The target was thioredoxin from the fungus *Conidiobolus coronatus*, a small protein that reduces disulfide bonds in other proteins through a pair of active-site cysteines. The binder was a nanobody, a single antibody domain that meets its target through three loops, CDR1 to CDR3. Both chains were numbered sequentially from their first residue.

Target sequence: MIHEVTSEKEFNQTLQENETVIYDFSAEWCGPCRYIEPVVMELSEAYTDVKVYKLDVDKVSSVAESQRIRAMPTLKLYKNGQPVHEVIGPDQKAIENLFHN

Starting binder sequence: QVQLQESGGGLVQAGGSLRLSCAASGNIFGINIFGWYRQAPGKERELVASIISEGNTIYADSVKGRFTISRDNAKNTVYLQMNSLKPEDTAVYYCAATREYLTRRARSNPDLYEYWGQGTQVTVSS

Backbone model:
């Protein structure tokens, strides 16, 4: 089960505490977001050095704004608190490649 | 390819009503968001309303309560019902669409819409 981050404070803490983080930015009304969840869960279990979180762009809009999220799903890779790569849309192959970085 | 064709524009007196239609054709599978934009002379295009599905709509403040966006998936058509029209509603109205699931804020950015109709003129006289 991927942990849902529900505040900006928590978002910042996850980036400070972990070297490699992937965020799954989503919304409740986003069908493609639900479609890729099993794939993201499976990858998170296979790549245990990558901490995976999810965030609802409607519930934590301040983070969605600061991270410049325009469409869902968006998966962003952070290394040492800095955004490095992102995948916009439900492209499973691109998402898998995100975990290899 | 996707084609969008607007219809239903025209001249109407203030307080009147019009219904705009946007017929979508071509490879329309996977289009998730439709929007109605308008552009008055000398002004930028602005979002009027957008729809993903029934119950997932947004409206510009200037039209809220007067305009209603709806979608008929069987006909691949999006409608804009415009009531209580005012002279400031005078503009060319454009239908727009995209395959991306845009955030609510991003729906107001016309650069993020992939497909556009030719536009239909709405003129509201006093």
């Amino acid at each position: 089960m991927i942990h849902e981050v529900t505040s900006e404070k928590e978002f910042n803490q996850t980036l400070q505490e972990n070297e490699t983080v992937i965020y799954d930015f989503s919304a409740e009304w986003c069908g493609p977001c639900r479609y890729i969840e099993p794939v993201v869960m499976e990858l998170s279990e296979a790549y245990t050095d990558v901490k995976v979180y999810k965030l609802d762009v409607d519930k934590v809009s301040s983070v969605a704004e600061s991270q410049r999220i325009r469409a869902m799903p968006t998966l962003k890779l952070y290394k040492n608190g800095q955004p490095v790569h992102e995948v916009i849309g439900p492209d499973q192959k691109a998402i898998e490649n995100l975990f290899h970085n | 390819q996707v084609q969008l064709q607007e219809s239903g524009g025209g001249l109407v007196q203030a307080g009147g009503s019009l219904r705009l239609s946007c017929a979508a054709s071509g490879n329309i599978f996977g289009i998730n968001i439709f929007g109605w934009y308008r552009q008055a002379p000398g002004k930028e295009r602005e979002l009027v309303a957008s729809i993903i599905s029934e119950g997932n709509t947004i409206y510009a403040d200037s039209v809220k309560g007067r305009f209603t966006i709806s979608r008929d998936n069987a006909k691949n058509t999006v409608y804009l019902q415009m009531n209580s029209l005012k002279p400031e509603d005078t503009a060319v109205y454009y239908c727009a669409a995209t395959r991306e699931y845009l955030t609510r804020r991003a729906r107001s950015n016309p650069d993020l819409y992939e497909y556009w109709g030719q536009g239909t003129q709405v003129t509201v006289s006093s």

The site on the target surrounded the active-site turn, Trp29, Cys30, Gly31 and Pro32. Beside it lay a second loop, Ile69 to Met72, whose Arg70 brought positive charge. Target Asp58 and Glu65 supplied negative charge at the edges. The site was thus a mostly apolar patch with charged surroundings.

The structures and the effects on binding were all computed by a prediction model, not measured, and real binding may differ. The starting binder served as the first baseline.

## Mutant 1: Ile52 to Val, Tyr101 to Pro

In the baseline, binder Ile52 in CDR2 lay against target Trp29. Binder Tyr101 in CDR3 covered target Trp29, Cys30 and Pro32, and its backbone hydrogen-bonded to the backbone of Met72.

Following Ile52 to Val with Tyr101 to Pro, predicted binding to the target was essentially unaltered, and the baseline stayed as it was. Val52 still met Trp29, and Pro101 kept the earlier contacts while adding Met72. The side chain of binder Thr103 gained hydrogen bonds to the backbone of Ile69 and Arg70, while binder Leu112 lost Arg70. These gains and losses may have offset one another.

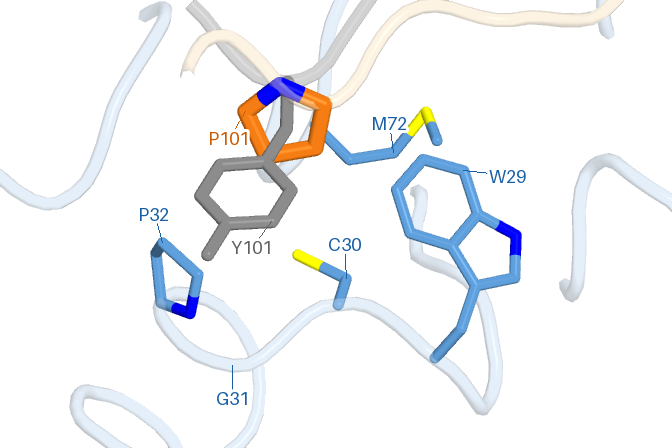
Binder Tyr101 to Pro beside target Trp29, Cys30, Gly31, Pro32 and Met72, with the old side chain gray, the new one orange and target residues blue. Here and below, any dashes link polar atoms that lie close in one sampled model; a bond that most other predictions lack is treated as absent in the text.

## Mutant 2: Tyr101 to Glu, Ala106 to Trp

Tyr101 was again changed, from the same apolar contacts. Binder Ala106, also in CDR3, sat against target Arg70.

Bearing the Tyr101 to Glu and Ala106 to Trp substitutions, the binder was predicted to bind the target far less strongly, and neither was kept. The model gave no trustworthy placement for either new side chain, so there were no new contacts to read. A negative charge facing the apolar turn was a plausible problem, though the much larger Trp106 could equally have been at fault.

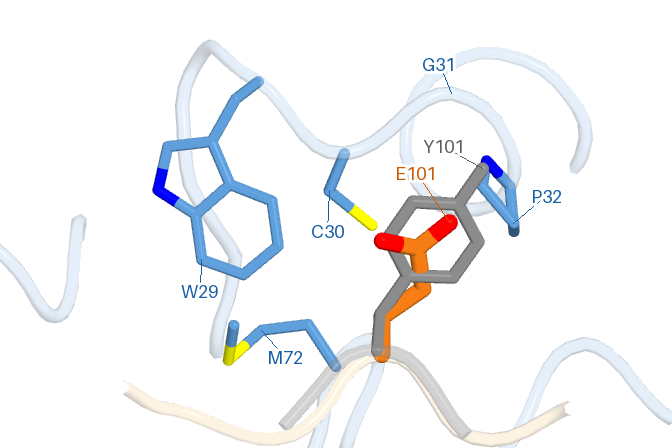
Binder Tyr101 to Glu beside target Trp29, Cys30, Gly31, Pro32 and Met72.

## Mutant 3: Asn56 to Asp, Tyr101 to Met

Binder Asn56 in CDR2 rested on target Trp29. Tyr101 still covered the active-site turn.

When you put Asn56 to Asp and Tyr101 to Met into the binder, predicted affinity for the target rises by a large margin. Both substitutions were carried forward into a new baseline. Asp56 kept Trp29, and Met101 kept Trp29, Cys30, Pro32 and the backbone hydrogen bond to Met72. With the contacts so similar, the list did not explain the size of the gain, nor which substitution produced it.

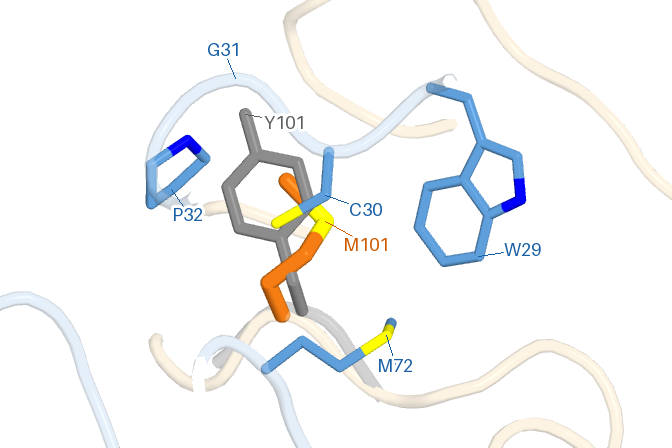
Binder Tyr101 to Met beside target Trp29, Cys30, Gly31, Pro32 and Met72.

## Mutant 4: Leu102 to Ile, Arg104 to Pro

Binder Leu102 in CDR3 only grazed target Trp29, Arg70, Ala71 and Met72. Binder Arg104 lay on Trp29 and formed a salt bridge with target Asp58.

What Leu102 to Ile with Arg104 to Pro does, basically, is reduce predicted binding severely. The baseline was retained. No reliable pose emerged for the altered residues. Proline cannot carry the positive charge that had paired with Asp58, which probably contributed, but the pair was not separated.

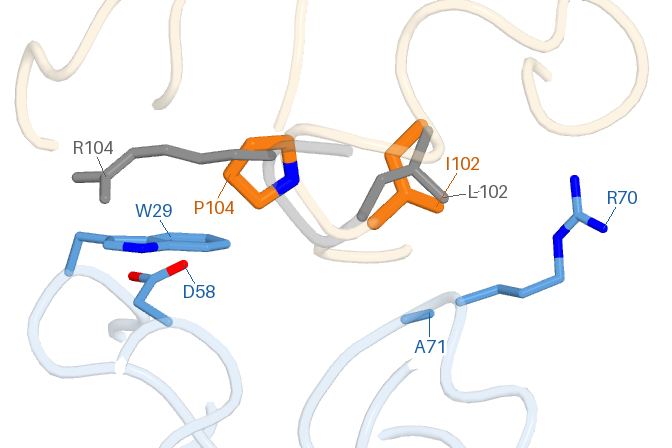
Binder Leu102 to Ile and Arg104 to Pro beside target Trp29, Asp58, Arg70 and Ala71.

## Mutant 5: Ile52 to Val, Ile58 to Val

Ile52 lay on target Trp29, as before. Binder Ile58, also in CDR2, had no steady contact with the target.

Evaluated Ile52 to Val with Ile58 to Val. This binder was predicted to bind more strongly than the baseline, and both substitutions were carried forward. Val52 still met Trp29 and Val58 still touched nothing on the target. The contacts did not account for the gain; the slightly smaller side chains may have let CDR2 settle better.

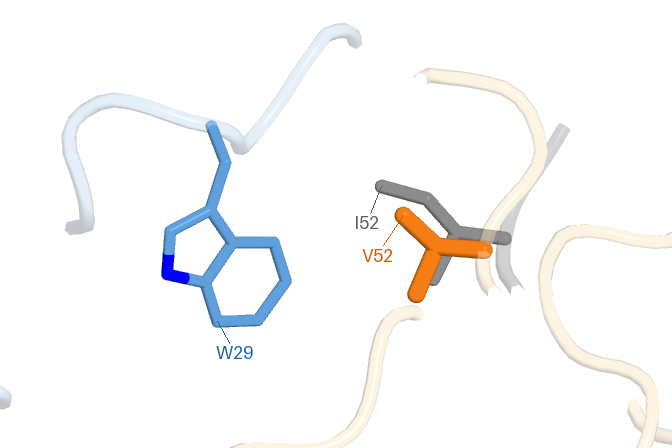
Binder Ile52 to Val beside target Trp29.

## Mutant 6: Asn32 to Tyr, Arg105 to Met

Binder Asn32 in CDR1 just reached target Pro32. Binder Arg105 in CDR3 lay along target Glu65 and formed a salt bridge with it.

It is binding to the target that was assessed for the Asn32 to Tyr, Arg105 to Met variant; it was predicted to bind about as strongly as the baseline, which stayed in place. Tyr32 now rested firmly on Pro32, whereas Met105 had no lasting partner. The added aromatic contact may have made up for the lost charge pair, if that pair contributed much at all.

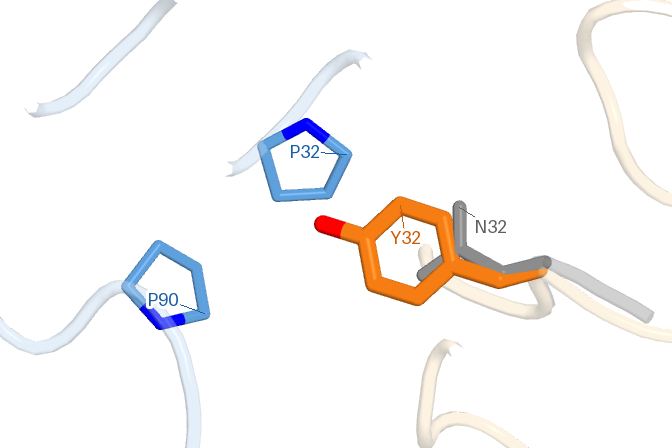
Binder Asn32 to Tyr beside target Pro32 and Pro90.

## Mutant 7: Asp56 to Asn, Met101 to Tyr

This mutant put the starting residues back at both positions, with Val52 and Val58 left in place. Asp56 touched target Trp29; Met101 covered Trp29, Cys30, Pro32 and Met72.

Following Asp56 to Asn with Met101 to Tyr, predicted binding to the target was reduced. The baseline kept Asp56 and Met101. Asn56 still met Trp29, and the Tyr101 side chain gained a hydrogen bond to the backbone of Trp29, but it no longer packed against Met72. Binder Arg104 also lost its salt bridge with target Asp58, and that lost charge pairing may explain part of the drop.

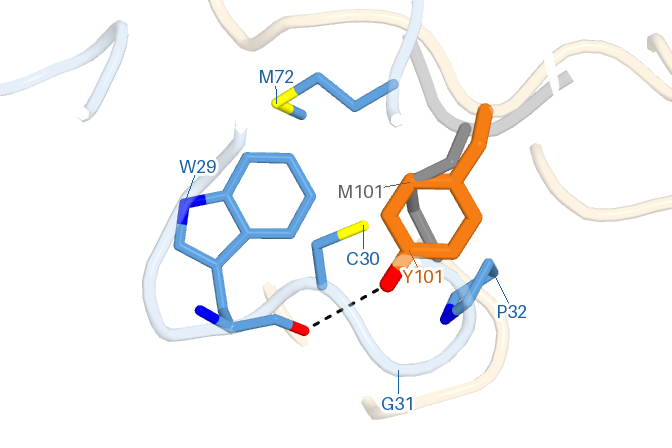
Binder Met101 to Tyr beside target Trp29, Cys30, Gly31, Pro32 and Met72.

## Mutant 8: Asp56 to Asn, Glu100 to Phe

Asp56 lay on target Trp29. Binder Glu100 in CDR3 paired its negative charge with target Arg70 and rested on Ala71.

Bearing the Asp56 to Asn and Glu100 to Phe substitutions, the binder was predicted to bind the target less strongly, so the baseline was unchanged. Asn56 retained Trp29, and Phe100 retained Ala71 without the salt bridge. A bulky, uncharged ring may have suited the space beside Arg70 poorly, although Asp56 to Asn could have shared the blame.

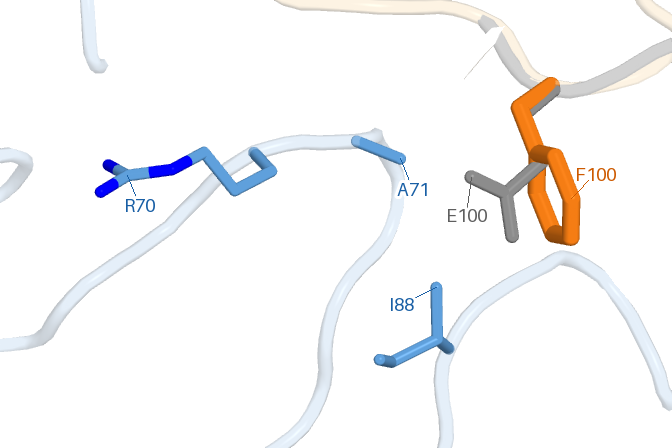
Binder Glu100 to Phe beside target Arg70, Ala71 and Ile88.

## Mutant 9: Thr103 to His, Arg105 to Tyr

Binder Thr103 in CDR3 nestled among target Ile69, Arg70 and Met72, with a backbone hydrogen bond to Arg70. Arg105 held its salt bridge with target Glu65.

When you put Thr103 to His and Arg105 to Tyr into the binder, predicted affinity for the target falls steeply. Neither was kept. His103 preserved the backbone bond but exchanged Ile69 for Val57, and the Tyr105 side chain hydrogen-bonded to the backbone of Ile69. Binder Glu100 lost its packing on Ala71. The larger His103 probably disturbed a snug fit, though Tyr105 may have contributed.

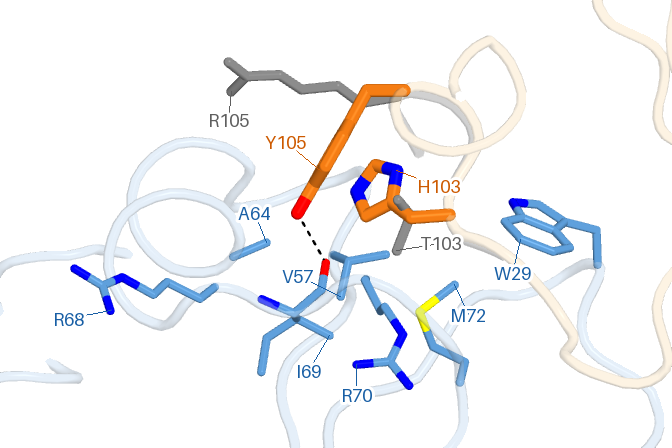
Binder Thr103 to His and Arg105 to Tyr beside target Trp29, Val57, Ala64, Arg68, Ile69, Arg70 and Met72.

## Mutant 10: Met101 to Leu, Thr103 to Tyr

Met101 covered target Trp29, Cys30, Pro32 and Met72, while Thr103 filled its place beside Ile69, Arg70 and Met72.

What Met101 to Leu with Thr103 to Tyr does, basically, is reduce predicted binding by a large amount. The baseline stood. Leu101 lost only its packing on Met72. Tyr103 reached more of the target, adding Trp29, Val57 and Ala64, and binder Arg105 gained a hydrogen bond to Ser61. More contact did not mean stronger predicted binding here; accommodating the large ring may have cost more than it returned.

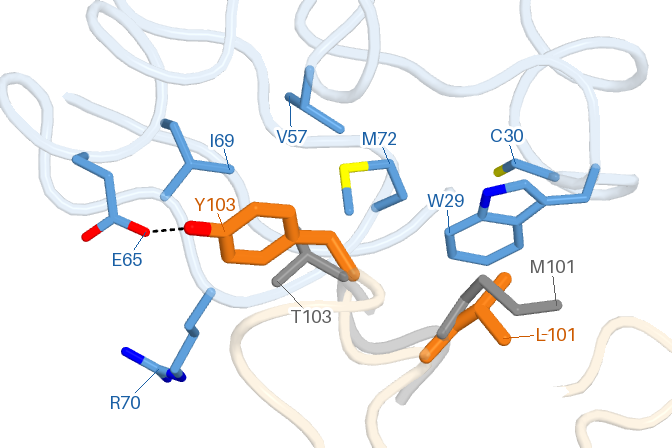
Binder Met101 to Leu and Thr103 to Tyr beside target Trp29, Cys30, Val57, Glu65, Ile69, Arg70 and Met72.

## Mutant 11: Leu102 to Tyr, Arg105 to His

Leu102 made only light contact with target Trp29, Arg70, Ala71 and Met72. Arg105 again paired with target Glu65.

Evaluated Leu102 to Tyr with Arg105 to His. This binder was predicted to bind more weakly than the baseline, which was retained. Tyr102 pressed on Arg70 and Ala71, but His105 found no steady contact. Binder Glu100 lost both its salt bridge with Arg70 and its hold on Ala71, and Thr103 lost Ile69. The bulk of Tyr102 may have pushed these neighbors aside.

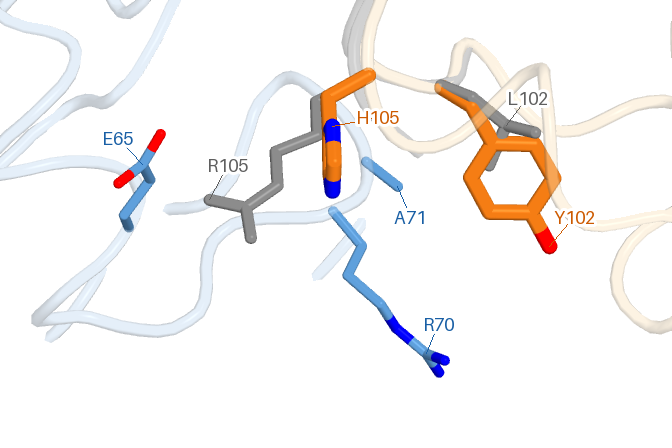
Binder Leu102 to Tyr and Arg105 to His beside target Glu65, Arg70 and Ala71.

## Mutant 12: Asp56 to Tyr, Leu102 to Ile

Asp56 rested on target Trp29, and Leu102 made its usual light contacts.

It is binding to the target that was assessed for the Asp56 to Tyr, Leu102 to Ile variant; it was predicted to bind far less strongly than the baseline, and nothing was carried forward. Tyr56 still lay on Trp29, and Ile102 grazed the same residues as Leu102 had. The contacts therefore gave no explanation for the large loss.

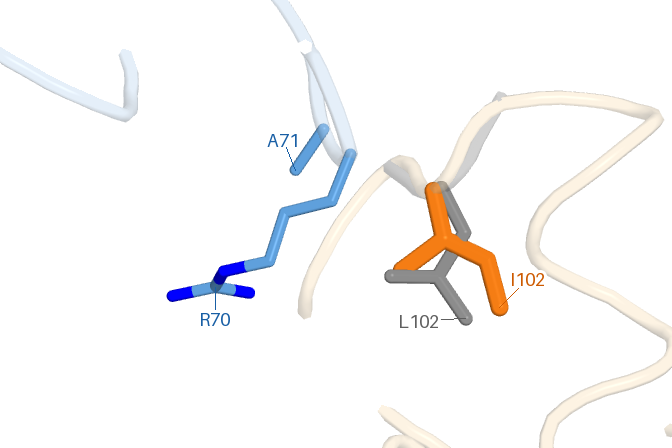
Binder Leu102 to Ile beside target Arg70 and Ala71.

## Mutant 13: Ala106 to Ile, Arg107 to Leu

Ala106 sat against target Arg70. Binder Arg107, next to it in CDR3, brushed target Trp29.

Following Ala106 to Ile with Arg107 to Leu, predicted binding to the target was greatly reduced. The baseline remained. Neither new side chain could be placed with confidence. Ile106 was bulkier than the alanine it replaced and may have crowded the loop, but the loss of charge at position 107 could not be ruled out.

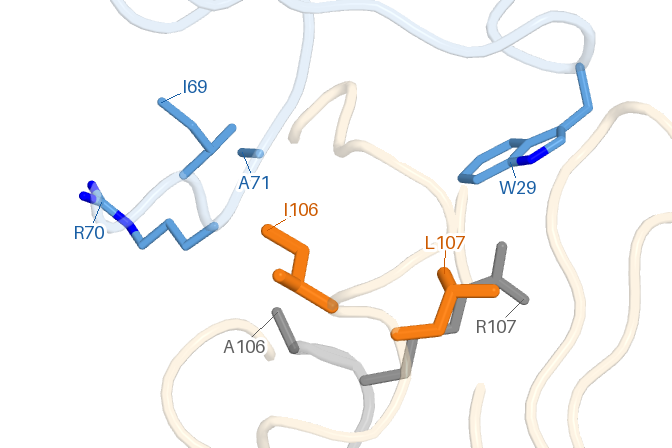
Binder Ala106 to Ile and Arg107 to Leu, laid onto the earlier design's pose, beside target Trp29, Ile69, Arg70 and Ala71.

## Mutant 14: Met101 to Trp, Arg104 to Leu

Met101 covered the active-site turn and Met72. Arg104 lay on target Trp29 and paired with Asp58.

Bearing the Met101 to Trp and Arg104 to Leu substitutions, the binder was predicted to bind the target much less strongly, and the baseline was kept. The model offered no dependable contacts for either residue. Leu104 could not replace the positive charge facing Asp58, a likely part of the loss, while the size of Trp101 may also have mattered.

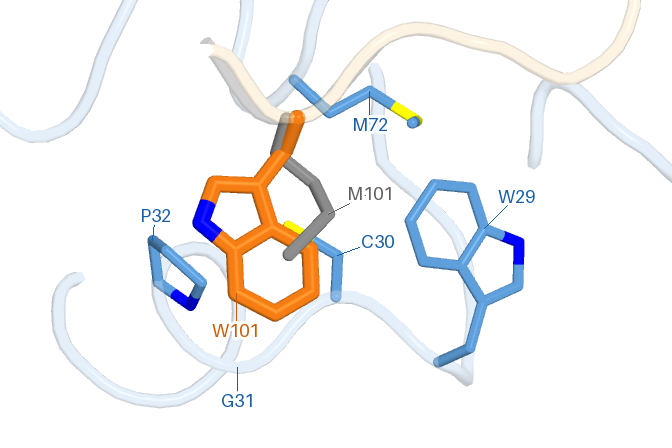
Binder Met101 to Trp beside target Trp29, Cys30, Gly31, Pro32 and Met72.

## Mutant 15: Ile33 to Val, Phe34 to Met

Binder Ile33 and Phe34, both in CDR1, made no steady contact with the target.

When you put Ile33 to Val and Phe34 to Met into the binder, predicted affinity for the target rises. Both were carried forward into the baseline. Val33 and Met34 also stayed clear of the target, and Met101 even lost its packing on Cys30. Contacts did not explain the gain; an indirect effect on the shape of the binder's loops was possible.

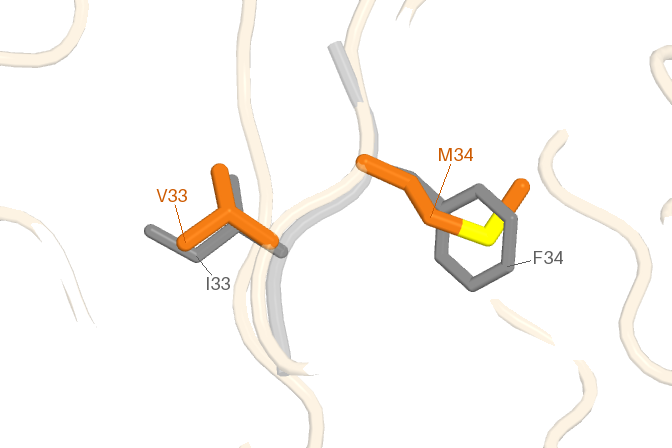
Binder Ile33 to Val and Phe34 to Met, with no target residue close enough to be drawn.

## Mutant 16: Leu102 to Tyr, Thr103 to Tyr

Leu102 touched its target neighbors lightly. Thr103 packed among target Ile69, Arg70 and Met72 and kept its backbone bond to Arg70.

What Leu102 to Tyr with Thr103 to Tyr does, basically, is cut predicted binding sharply. The baseline was unchanged. The predicted placement of both tyrosines was too uncertain to interpret. Two large rings side by side probably asked for more room than this part of the interface had.

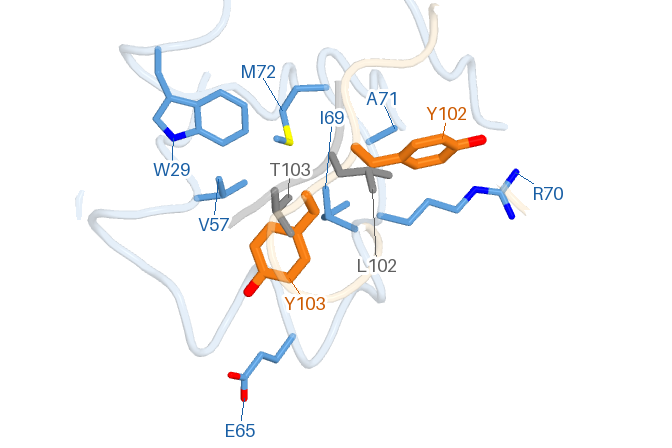
Binder Leu102 to Tyr and Thr103 to Tyr beside target Trp29, Val57, Glu65, Ile69, Arg70, Ala71 and Met72.

## Mutant 17: Glu100 to Ala, Arg105 to Ala

Glu100 formed a salt bridge with target Arg70 and rested on Ala71. Arg105 formed another with target Glu65.

Evaluated Glu100 to Ala with Arg105 to Ala. This binder was predicted to bind about as strongly as the baseline, which was left as it was. Ala100 barely met Ala71, and Ala105 had no steady contact. Both charge pairs were gone at little predicted cost, perhaps because charged groups must give up water to pair, which offsets much of the benefit.

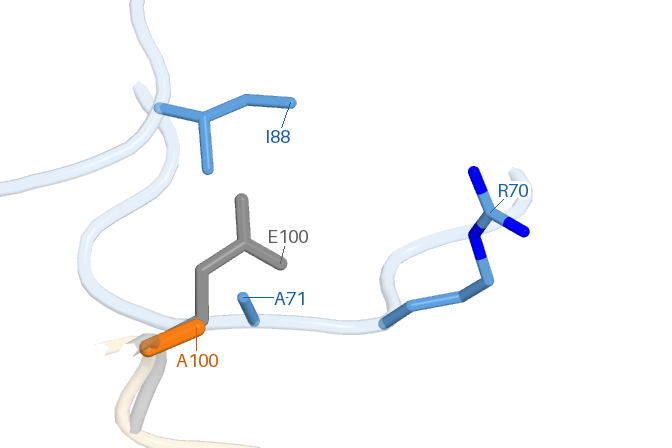
Binder Glu100 to Ala beside target Arg70, Ala71 and Ile88.

## Mutant 18: Leu102 to Arg, Thr103 to Val

Leu102 and Thr103 held their baseline contacts, the first slight, the second close against target Ile69, Arg70 and Met72.

It is binding to the target that was assessed for the Leu102 to Arg, Thr103 to Val variant; it was predicted to bind far less strongly than the baseline. Neither substitution was kept, and no clear pose was found for them. Val103 was close to threonine in size but lacked its hydroxyl, while Arg102 brought a positive charge near target Arg70. That repulsion was a reasonable suspect, not an isolated cause.

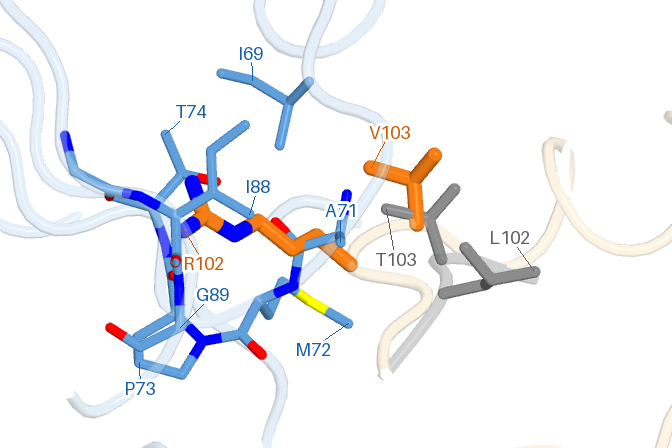
Binder Leu102 to Arg and Thr103 to Val, laid onto the earlier design's pose, beside target Ile69, Ala71, Met72, Pro73, Thr74, Val87, Ile88 and Gly89.

## Mutant 19: Met101 to Phe, Arg105 to His

Met101 packed on target Trp29, Pro32 and Met72, with its backbone bond to Met72. Arg105 paired with target Glu65.

Following Met101 to Phe with Arg105 to His, predicted binding to the target was reduced, and the baseline was retained. Phe101 kept those contacts and regained Cys30, but His105 had no steady partner. Binder Glu54 in CDR2 also lost its side-chain hydrogen bond to the backbone of Gly31. The stiffer ring of Phe101 may have fitted less well than flexible methionine.

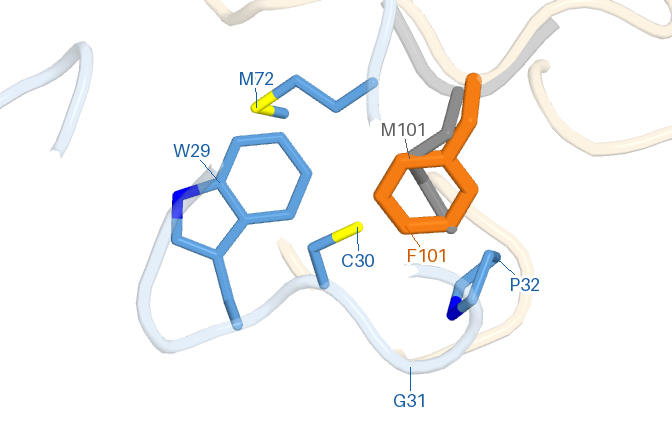
Binder Met101 to Phe beside target Trp29, Cys30, Gly31, Pro32 and Met72.

## Final design and what the target wanted

The overall best was the baseline established by Mutant 15. It carried Val33, Met34, Val52, Asp56, Val58 and Met101, and was predicted to bind far more strongly than the starting binder.

Final binder sequence: QVQLQESGGGLVQAGGSLRLSCAASGNIFGINVMGWYRQAPGKERELVASIVSEGDTVYADSVKGRFTISRDNAKNTVYLQMNSLKPEDTAVYYCAATREMLTRRARSNPDLYEYWGQGTQVTVSS

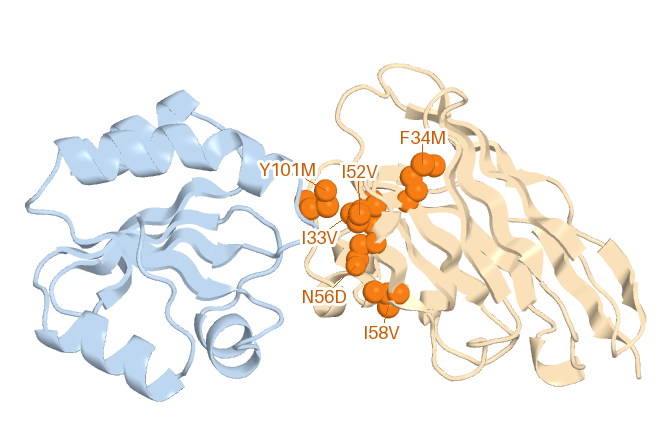
The whole final complex, with the target pale blue, the binder pale orange and the side chains that differ from the start shown as orange spheres.

The predictions favored a binder whose CDR3 covered the active-site turn and ran along target Ile69 to Met72, with CDR2 resting on Trp29. At position 101 they favored a flexible, apolar methionine. Glu, Leu, Trp, Tyr and Phe all appeared in weaker mutants, always with a second substitution.

Position 103 favored the compact, polar threonine: His, Tyr and Val all came with large predicted losses, though never alone. Leucine was best left at 102, and a small alanine at 106, with the same reservation. At 104, the predictions favored arginine, whose positive charge could meet target Asp58; both uncharged replacements accompanied large losses.

In CDR2, valine at 52 and aspartate at 56 suited the surface of Trp29, and Glu54 offered a hydrogen bond to Gly31. The evidence for Asp56 was consistent but never isolated from its partners.

The salt bridges from Glu100 and Arg105 looked less essential, since removing both together left predicted binding about level. Bulky replacements there still appeared in weaker mutants. Changes away from the contact surface, at 33, 34 and 58, accompanied gains the contacts could not explain.

Above all, the predictions advised against crowding CDR3 with large rings, placing negative charge over the active-site turn, or judging a substitution by the amount of contact it added.